# Tuning a minibinder against a bacterial nucleotidyl transferase domain

The starting design was a helical minibinder of 71 residues, modelled against a bacterial polymerase nucleotidyl transferase domain-containing protein.

Target sequence: MKDKNEIITFLKAHKEEMQKKYGLRKIGVFGSYVRGDAKKDSDIDIAVEMNEEHIFRNFFALEQYLRENLKTNVDLGIESSIKPYVKKHILEEIIYV

Starting design: SRMVTEEDLEEFRTMIEIAAARLRERGAAEEDIEELFRKTFEAAKVLPLEAVVSYLATAIERLRRKYPPLQ

This is the structural model for those sequences.
Amino acid sequence: MKDKNEIITFLKAHKEEMQKKYGLRKIGVFGSYVRGDAKKDSDIDIAVEMNEEHIFRNFFALEQYLRENLKTNVDLGIESSIKPYVKKHILEEIIYV
Amino acid sequence: SRMVTEEDLEEFRTMIEIAAARLRERGAAEEDIEELFRKTFEAAKVLPLEAVVSYLATAIERLRRKYPPLQ
Repeated sequence: MKDKNEIITFLKAHKEEMQKKYGLRKIGVFGSYVRGDAKKDSDIDIAVEMNEEHIFRNFFALEQYLRENLKTNVDLGIESSIKPYVKKHILEEIIYV
Repeated sequence: SRMVTEEDLEEFRTMIEIAAARLRERGAAEEDIEELFRKTFEAAKVLPLEAVVSYLATAIERLRRKYPPLQ
């Protein structure tokens, strides 16, 4: 199971590629992997902002790319579409790269 | 964020058809596939683009859990 630092290191190393290929503008990790209480079957919680051009295609391609490279299921969400109450809790713990 | 255009709707349709094909391979009921289409396009009428993407992602994942890969 990857730890928080391994995930952050991967995201930092590949951020430029994700920006160019998938229109990524912003990316952060939150949830159980950041809090340190992730279990073997926990998804990696990732929030993104993305360019609007071809956003459907790019979102699902990015999700697949992350799942394949991190070898763990990824729960990818668009930060700006998260409900304000839930977003408040995410913003308290999210680590942007 | 901006409202959904007709061009966006064509991308929605394409992505849902791809997901539907994979779900059918897992034995997904046509009723669930039809609901996925209908509710996504209903959401597209009233939600901004990014919210529809998030809705579709959640709906597909829910169906993937309901219909796990055949072993």

The binder met the target with its first and third helices. Its F12, M15, L49, V52, V53, L56, A57 and I60 covered a hydrophobic patch formed by target I55, F56, F59, F60 and I78. Around the rim, binder E11 and S54 hydrogen-bonded to target H54 and S81, respectively, and binder E61 formed a salt bridge with target R67. Like charges also met, with binder E50 near target E52 and binder R64 near target R67.

All structures and binding effects here are computed estimates that only experiments could confirm. Each design was made from the best so far, called the reference, and compared with it.

Design 1. L49F/A57S weakened predicted binding. Binder L49 had rested against target E52, I55 and F56, and binder A57 against target F59 and F60. The variant had no reliable pose. A bulky ring may have crowded the first site, or a hydroxyl may have suited the second poorly.

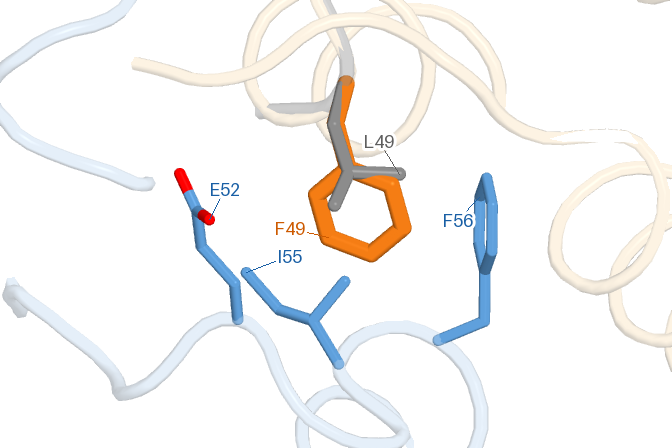
L49F laid onto the reference pose, with the old side chain in gray, the new one in orange and target E52, I55 and F56 in blue. The close-ups each come from a single predicted structure, whose polar contacts are dashed; the text counts only contacts that most of the models share.

Design 2. When L49F/A51V was introduced, the modelled complex was weaker. Binder A51 had only grazed target S81, and the new contacts were uncertain. Suspicion fell on L49F, shared with the previous design, although it was never tested alone.

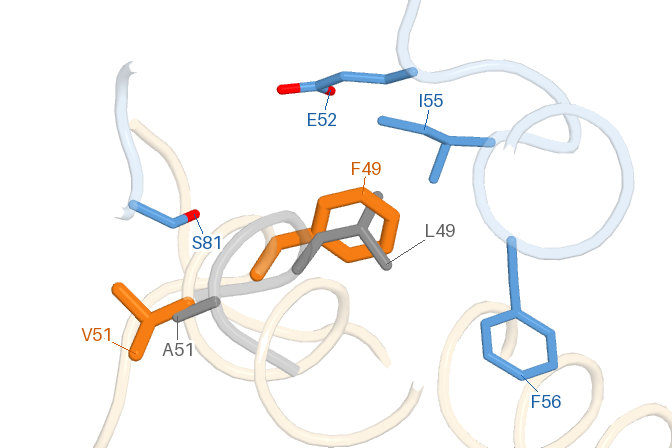
L49F/A51V beside target E52, I55, F56 and S81.

Design 3. With D8V in place, the binder was expected to bind worse. Its D8 had made no consistent contact with the target, and the variant could not be placed with confidence, so the contacts did not explain the loss.

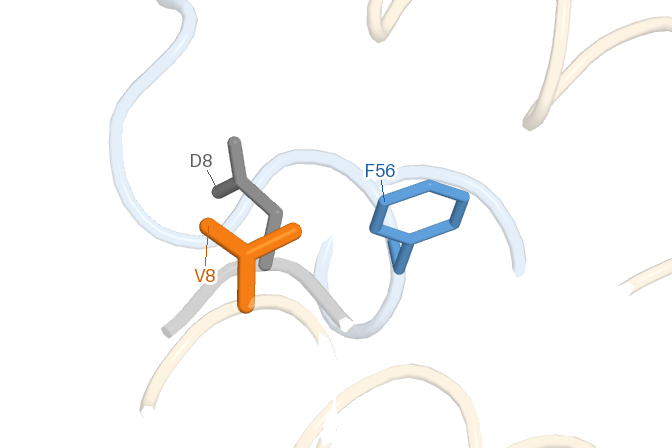
D8V shown with target F56.

Design 4. V52I/R64E left predicted binding about unchanged and was not kept. Binder I52 leaned on target F56 just as valine had. Binder E64 removed the like-charge pairing with target R67 but found no steady partner, while binder E11 picked up contact with target F56. Either both replacements were tolerated or their effects cancelled.

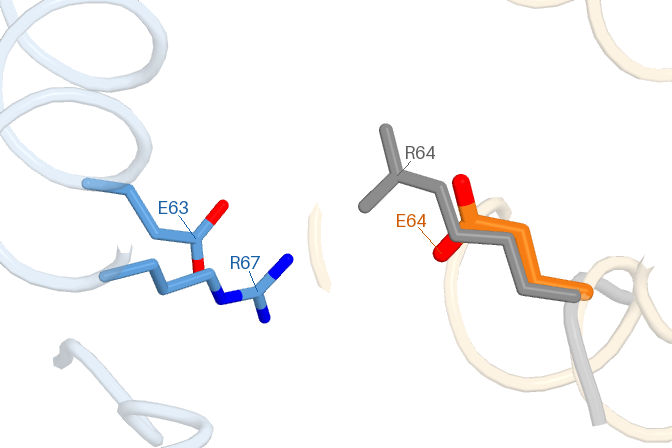
R64E shown with target E63 and R67.

Design 5. When E11L/E50Q was introduced, the computed complex was weaker. No dependable pose emerged. Glutamine would remove the repulsion between binder E50 and target E52, but leucine cannot make binder E11's hydrogen bond to target H54. Losing that polar group may have outweighed any relief.

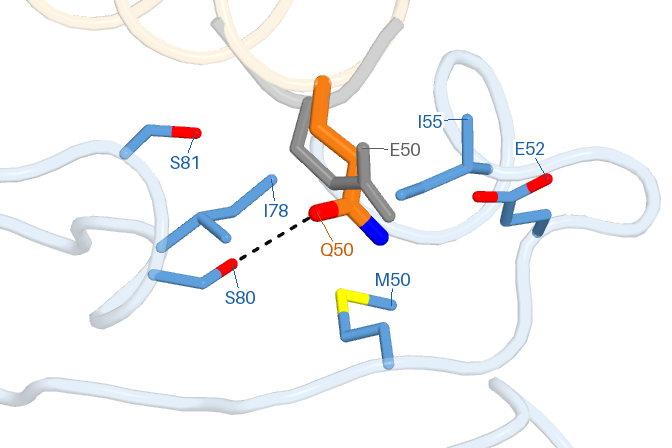
E50Q among target M50, E52, I55, I78, S80 and S81.

Design 6. With E11Y alone, the binder was predicted to bind worse. The replacement removed the glutamate that bonded to target H54, and where the tyrosine settled was unclear. This suggested that the site preferred an acidic side chain to a large neutral ring.

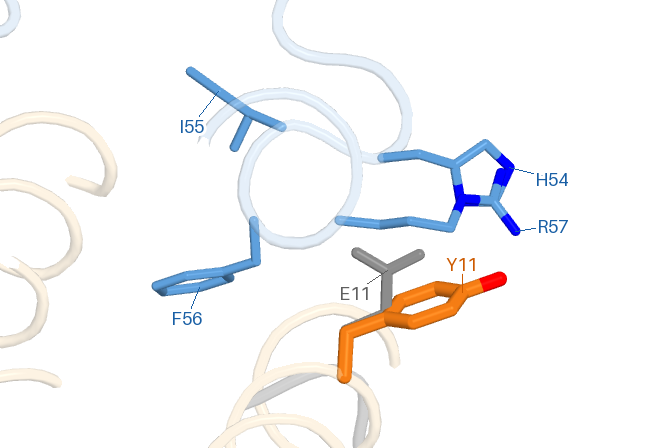
E11Y laid onto the reference pose, with target H54, I55, F56 and R57.

Design 7. V53L weakened computed binding. Binder V53 had nestled among target I55, F56, F59 and I78, at the heart of the hydrophobic patch. The variant gave no trustworthy pose, but since leucine is also nonpolar, its greater length or different branching was the likely problem.

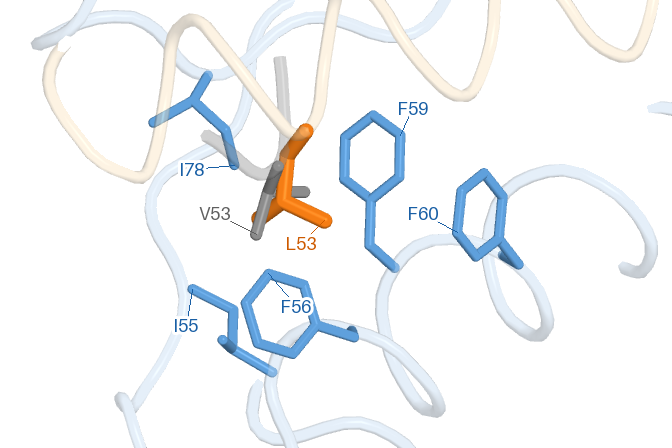
V53L among target I55, F56, F59, F60 and I78.

Design 8. When E50F/E61D was introduced, the modelled complex was much tighter, and this became the reference. Binder F50 kept the contact with target I78 and also lay against target E52 and I55, without glutamate's repulsion. The shorter binder D61 lost the salt bridge to target R67 and sat near the acidic target E63, while binder L56 lost touch with target F56. The phenylalanine looked like the more helpful change, but the pair could not establish that.

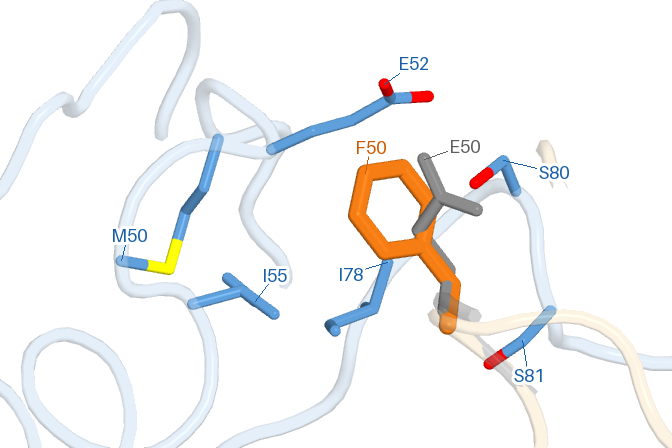
E50F among target M50, E52, I55, I78, S80 and S81.

Design 9. With V53Y in place, the binder was expected to bind far worse. Its position on the target became uncertain. As with leucine, the space bounded by target I55, F56, F59 and I78 probably could not comfortably take the larger side chain, which this time also carried a hydroxyl.

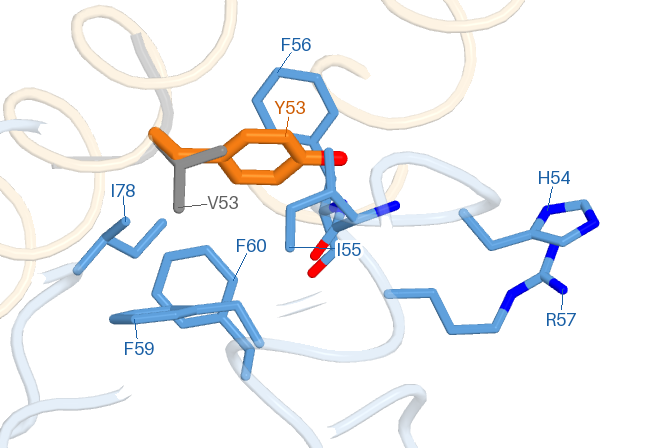
V53Y laid onto the reference pose, with target residues including I55, F56, F59 and I78.

Design 10. T14E/M15Q greatly strengthened predicted binding and was carried forward. Binder T14 had lacked a steady partner, whereas E14 formed a salt bridge with target R57. Binder M15 had touched target F56, R57 and F60, and Q15 stayed against the two rings. An acid and a polar amide may have suited this charged edge of the patch, though their contributions were not separated.

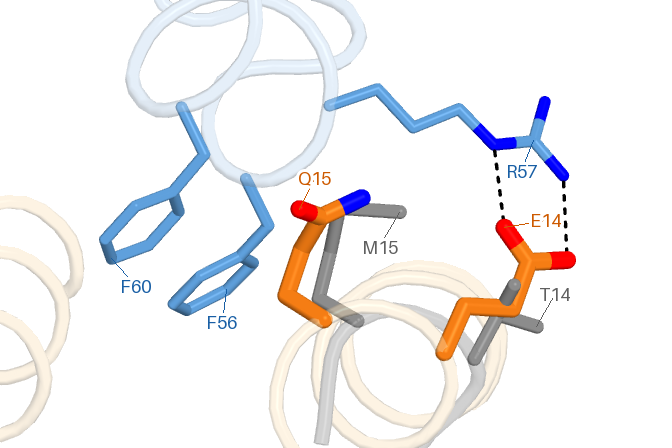
T14E/M15Q beside target F56, R57 and F60.

Design 11. When Q15W was introduced, the computed complex was much weaker. The tryptophan lay against target R57 and F60, giving up glutamine's contact with target F56. Target R57 also lost its contact with binder E11 and its salt bridge with binder E14. The large ring seemed to disrupt this whole corner, and a new backbone hydrogen bond between binder R2 and target E52 did not compensate.

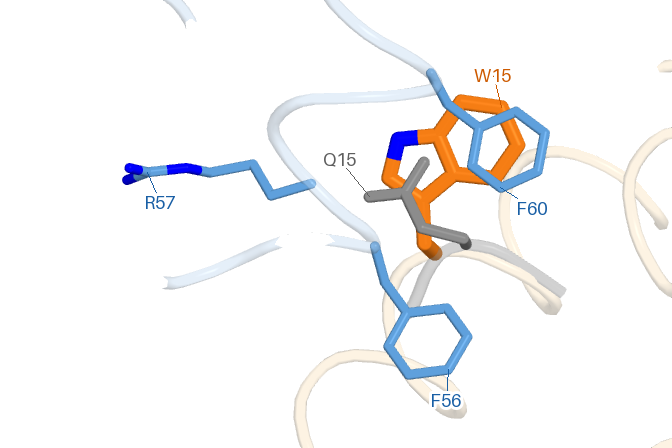
Q15W beside target F56, R57 and F60.

Design 12. With E11D in place, the binder was predicted to bind about the same, and the reference stood. Binder E11 had hydrogen-bonded to target H54 and formed a salt bridge with target R57, while the shorter D11 merely rested against that arginine. Binder E14's bridge to it disappeared too. Apparently these particular bonds were dispensable, at least while both acids remained nearby.

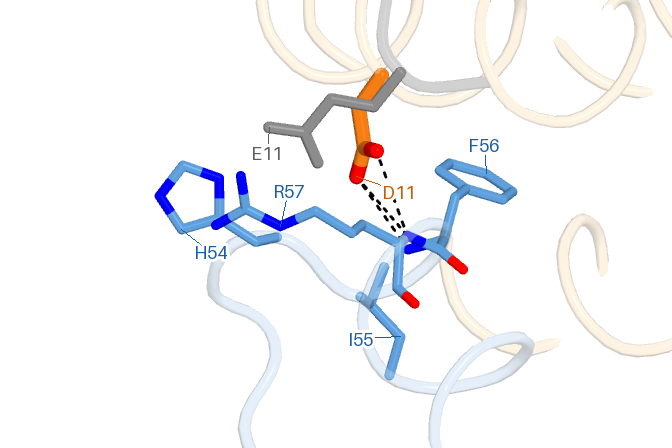
E11D beside target H54, I55, F56 and R57.

Design 13. F12M strengthened modelled binding and joined the reference. Both the old and new side chains pressed against target F56, so the contacts alone did not explain the gain. A flexible methionine may have fitted around that ring more easily than a rigid phenylalanine.

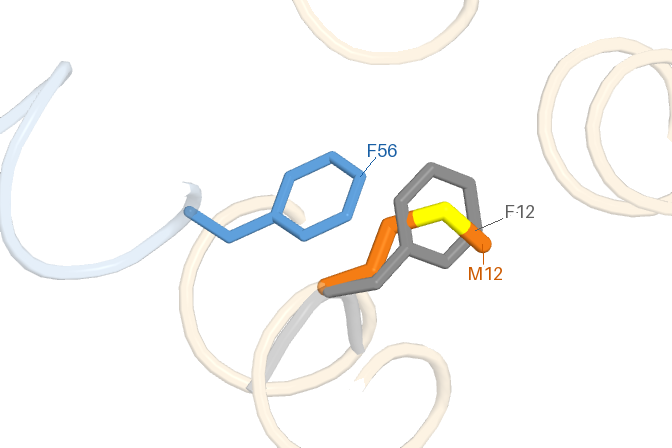
F12M beside target F56.

Design 14. When R22N/V53Y was introduced, the predicted complex was much weaker. Binder R22 had only brushed target Q64, and N22 had no lasting contact. Binder Y53 still reached target F56, F59 and I78 but lost target I55, and binder D61 was no longer close to target E63. The tyrosine was the likelier cause, given its large cost alone in design 9.

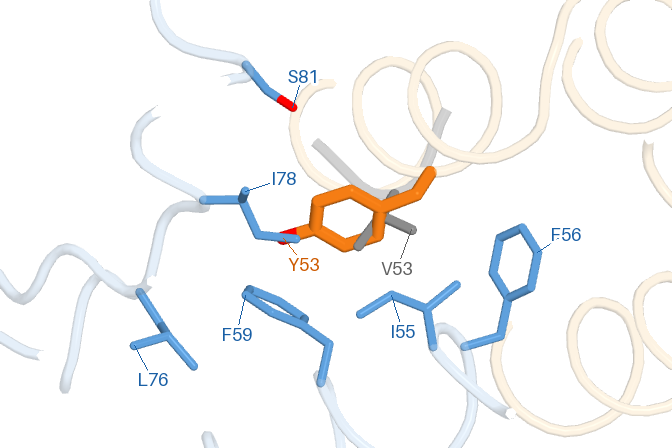
V53Y among target I55, F56, F59, L76, I78 and S81.

Design 15. With E14R/V53I in place, the binder was expected to bind worse. Reversing the charge at binder position 14 removed the salt bridge to target R57. Binder I53 kept all of valine's partners, but binder F50 lost target I55, and binder D61 lost a bridge to target R67 that was present in this reference. Charge repulsion, extra bulk or both could have been responsible.

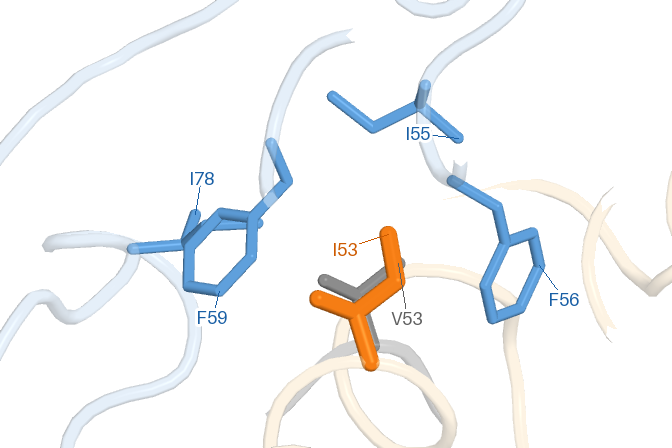
V53I among target I55, F56, F59 and I78.

Design 16. Q15Y/F50L greatly weakened computed binding. In this reference binder Q15 touched target F56, R57 and F60, of which tyrosine kept only F60. Binder L50 preserved phenylalanine's contacts, including a backbone hydrogen bond to target S81. Elsewhere, binder E11 gained hydrogen bonds to the backbone of target I55 and F56, while binder R2 and L49 stopped resting against target E52. Together with Q15W, this pointed toward a poor fit for large rings at binder position 15.

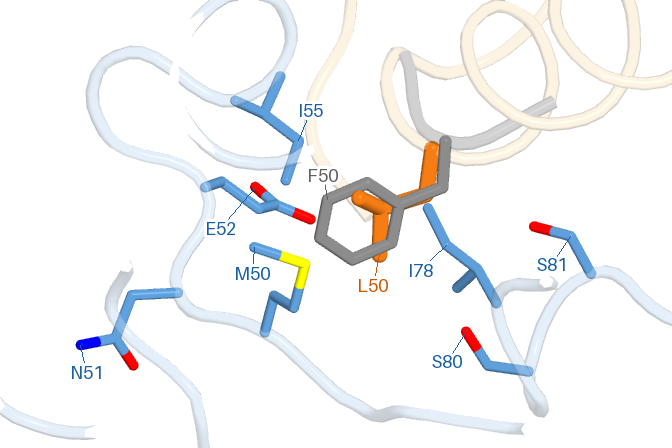
F50L with target residues including E52, I55, I78 and S81.

Design 17. When E11D was introduced again, now alongside binder M12, the modelled complex was about as tight, and glutamate was retained. Aspartate kept the salt bridge to target R57 and traded the hydrogen bond to target H54 for bonds to the backbone of target I55, F56 and R57. Either acid seemed able to serve here.

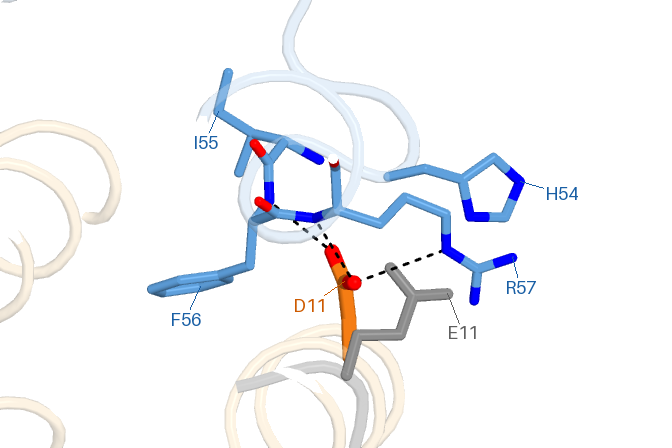
E11D shown with target H54, I55, F56 and R57.

Design 18. With R2K/D8R in place, the binder was predicted to bind worse. In the binder's opening loop, K2 kept arginine's packing and salt bridge with target E52. Binder D8 had only skimmed target F56, whereas R8 added its own bridge to target E52, and binder E11 gained contact with target F56. These contacts did not account for the loss, though D8V had also fared poorly.

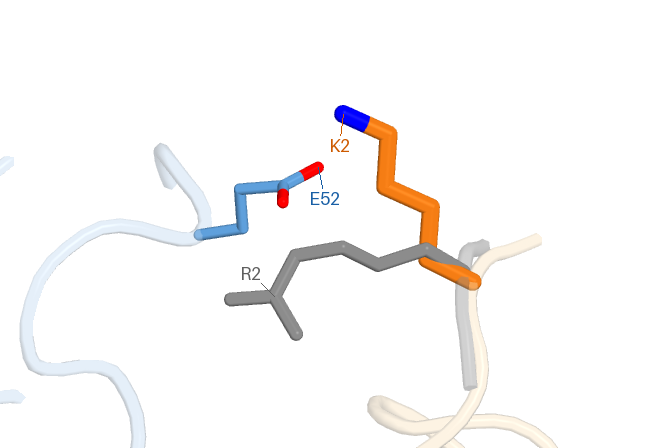
R2K beside target E52.

Design 19. F50E left predicted binding about unchanged and was not adopted. The restored glutamate sat near the like charges of target E49 and E52 and lost phenylalanine's packing against target E52 and I55. Binder R2 also stopped leaning on target E52. However, the glutamate kept the contacts with target I78 and S81 and added a hydrogen bond to target S80, which may have compensated. The ring was therefore unnecessary in this background, and E61D may have mattered more in design 8 than its contacts suggested.

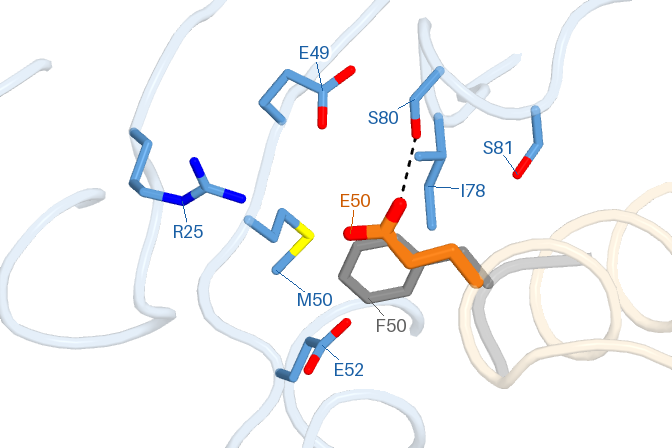
F50E with target residues including E49, E52, I78, S80 and S81.

The best design overall was design 13, which carried F12M/T14E/M15Q/E50F/E61D. It had a confidently modelled interface and was predicted to bind far better than the start.

Final design: SRMVTEEDLEEMREQIEIAAARLRERGAAEEDIEELFRKTFEAAKVLPLFAVVSYLATAIDRLRRKYPPLQ

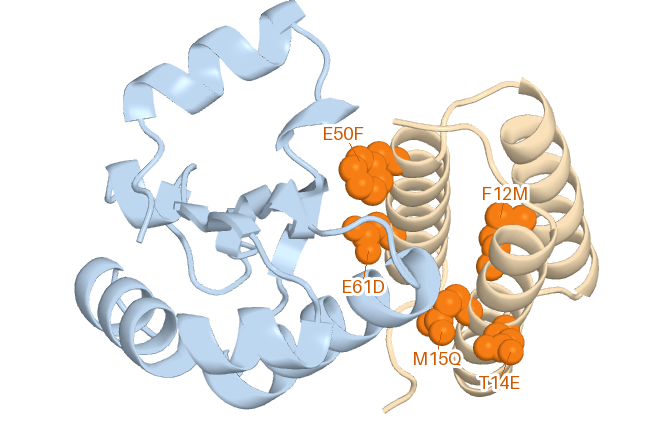
The whole final complex, with the target in pale blue, the binder in pale orange and the side chains that differ from the start as orange spheres.

The predictions favored a binder that covered the target's hydrophobic patch with modestly sized nonpolar side chains. Binder M12, L49, V52, V53 and L56 surrounded target F56, while binder A57 and I60 extended the cover over target F60. Methionine outperformed phenylalanine at binder position 12, and every design that enlarged binder V53 did worse. Binder position 50, beside target I78, was more forgiving, accepting phenylalanine or glutamate.

At the rim, the predictions favored either acid at binder position 11 and the binder's E14 and Q15 pair near target R57. Binder R2 paired with target E52, and binder D61 and R64 with target R67 and E63, although extra salt bridges did not reliably improve computed binding. The changes to avoid on the binder were added bulk at position 53, large rings at position 15, loss of the acids at positions 8 and 11 and, less certainly, phenylalanine at position 49.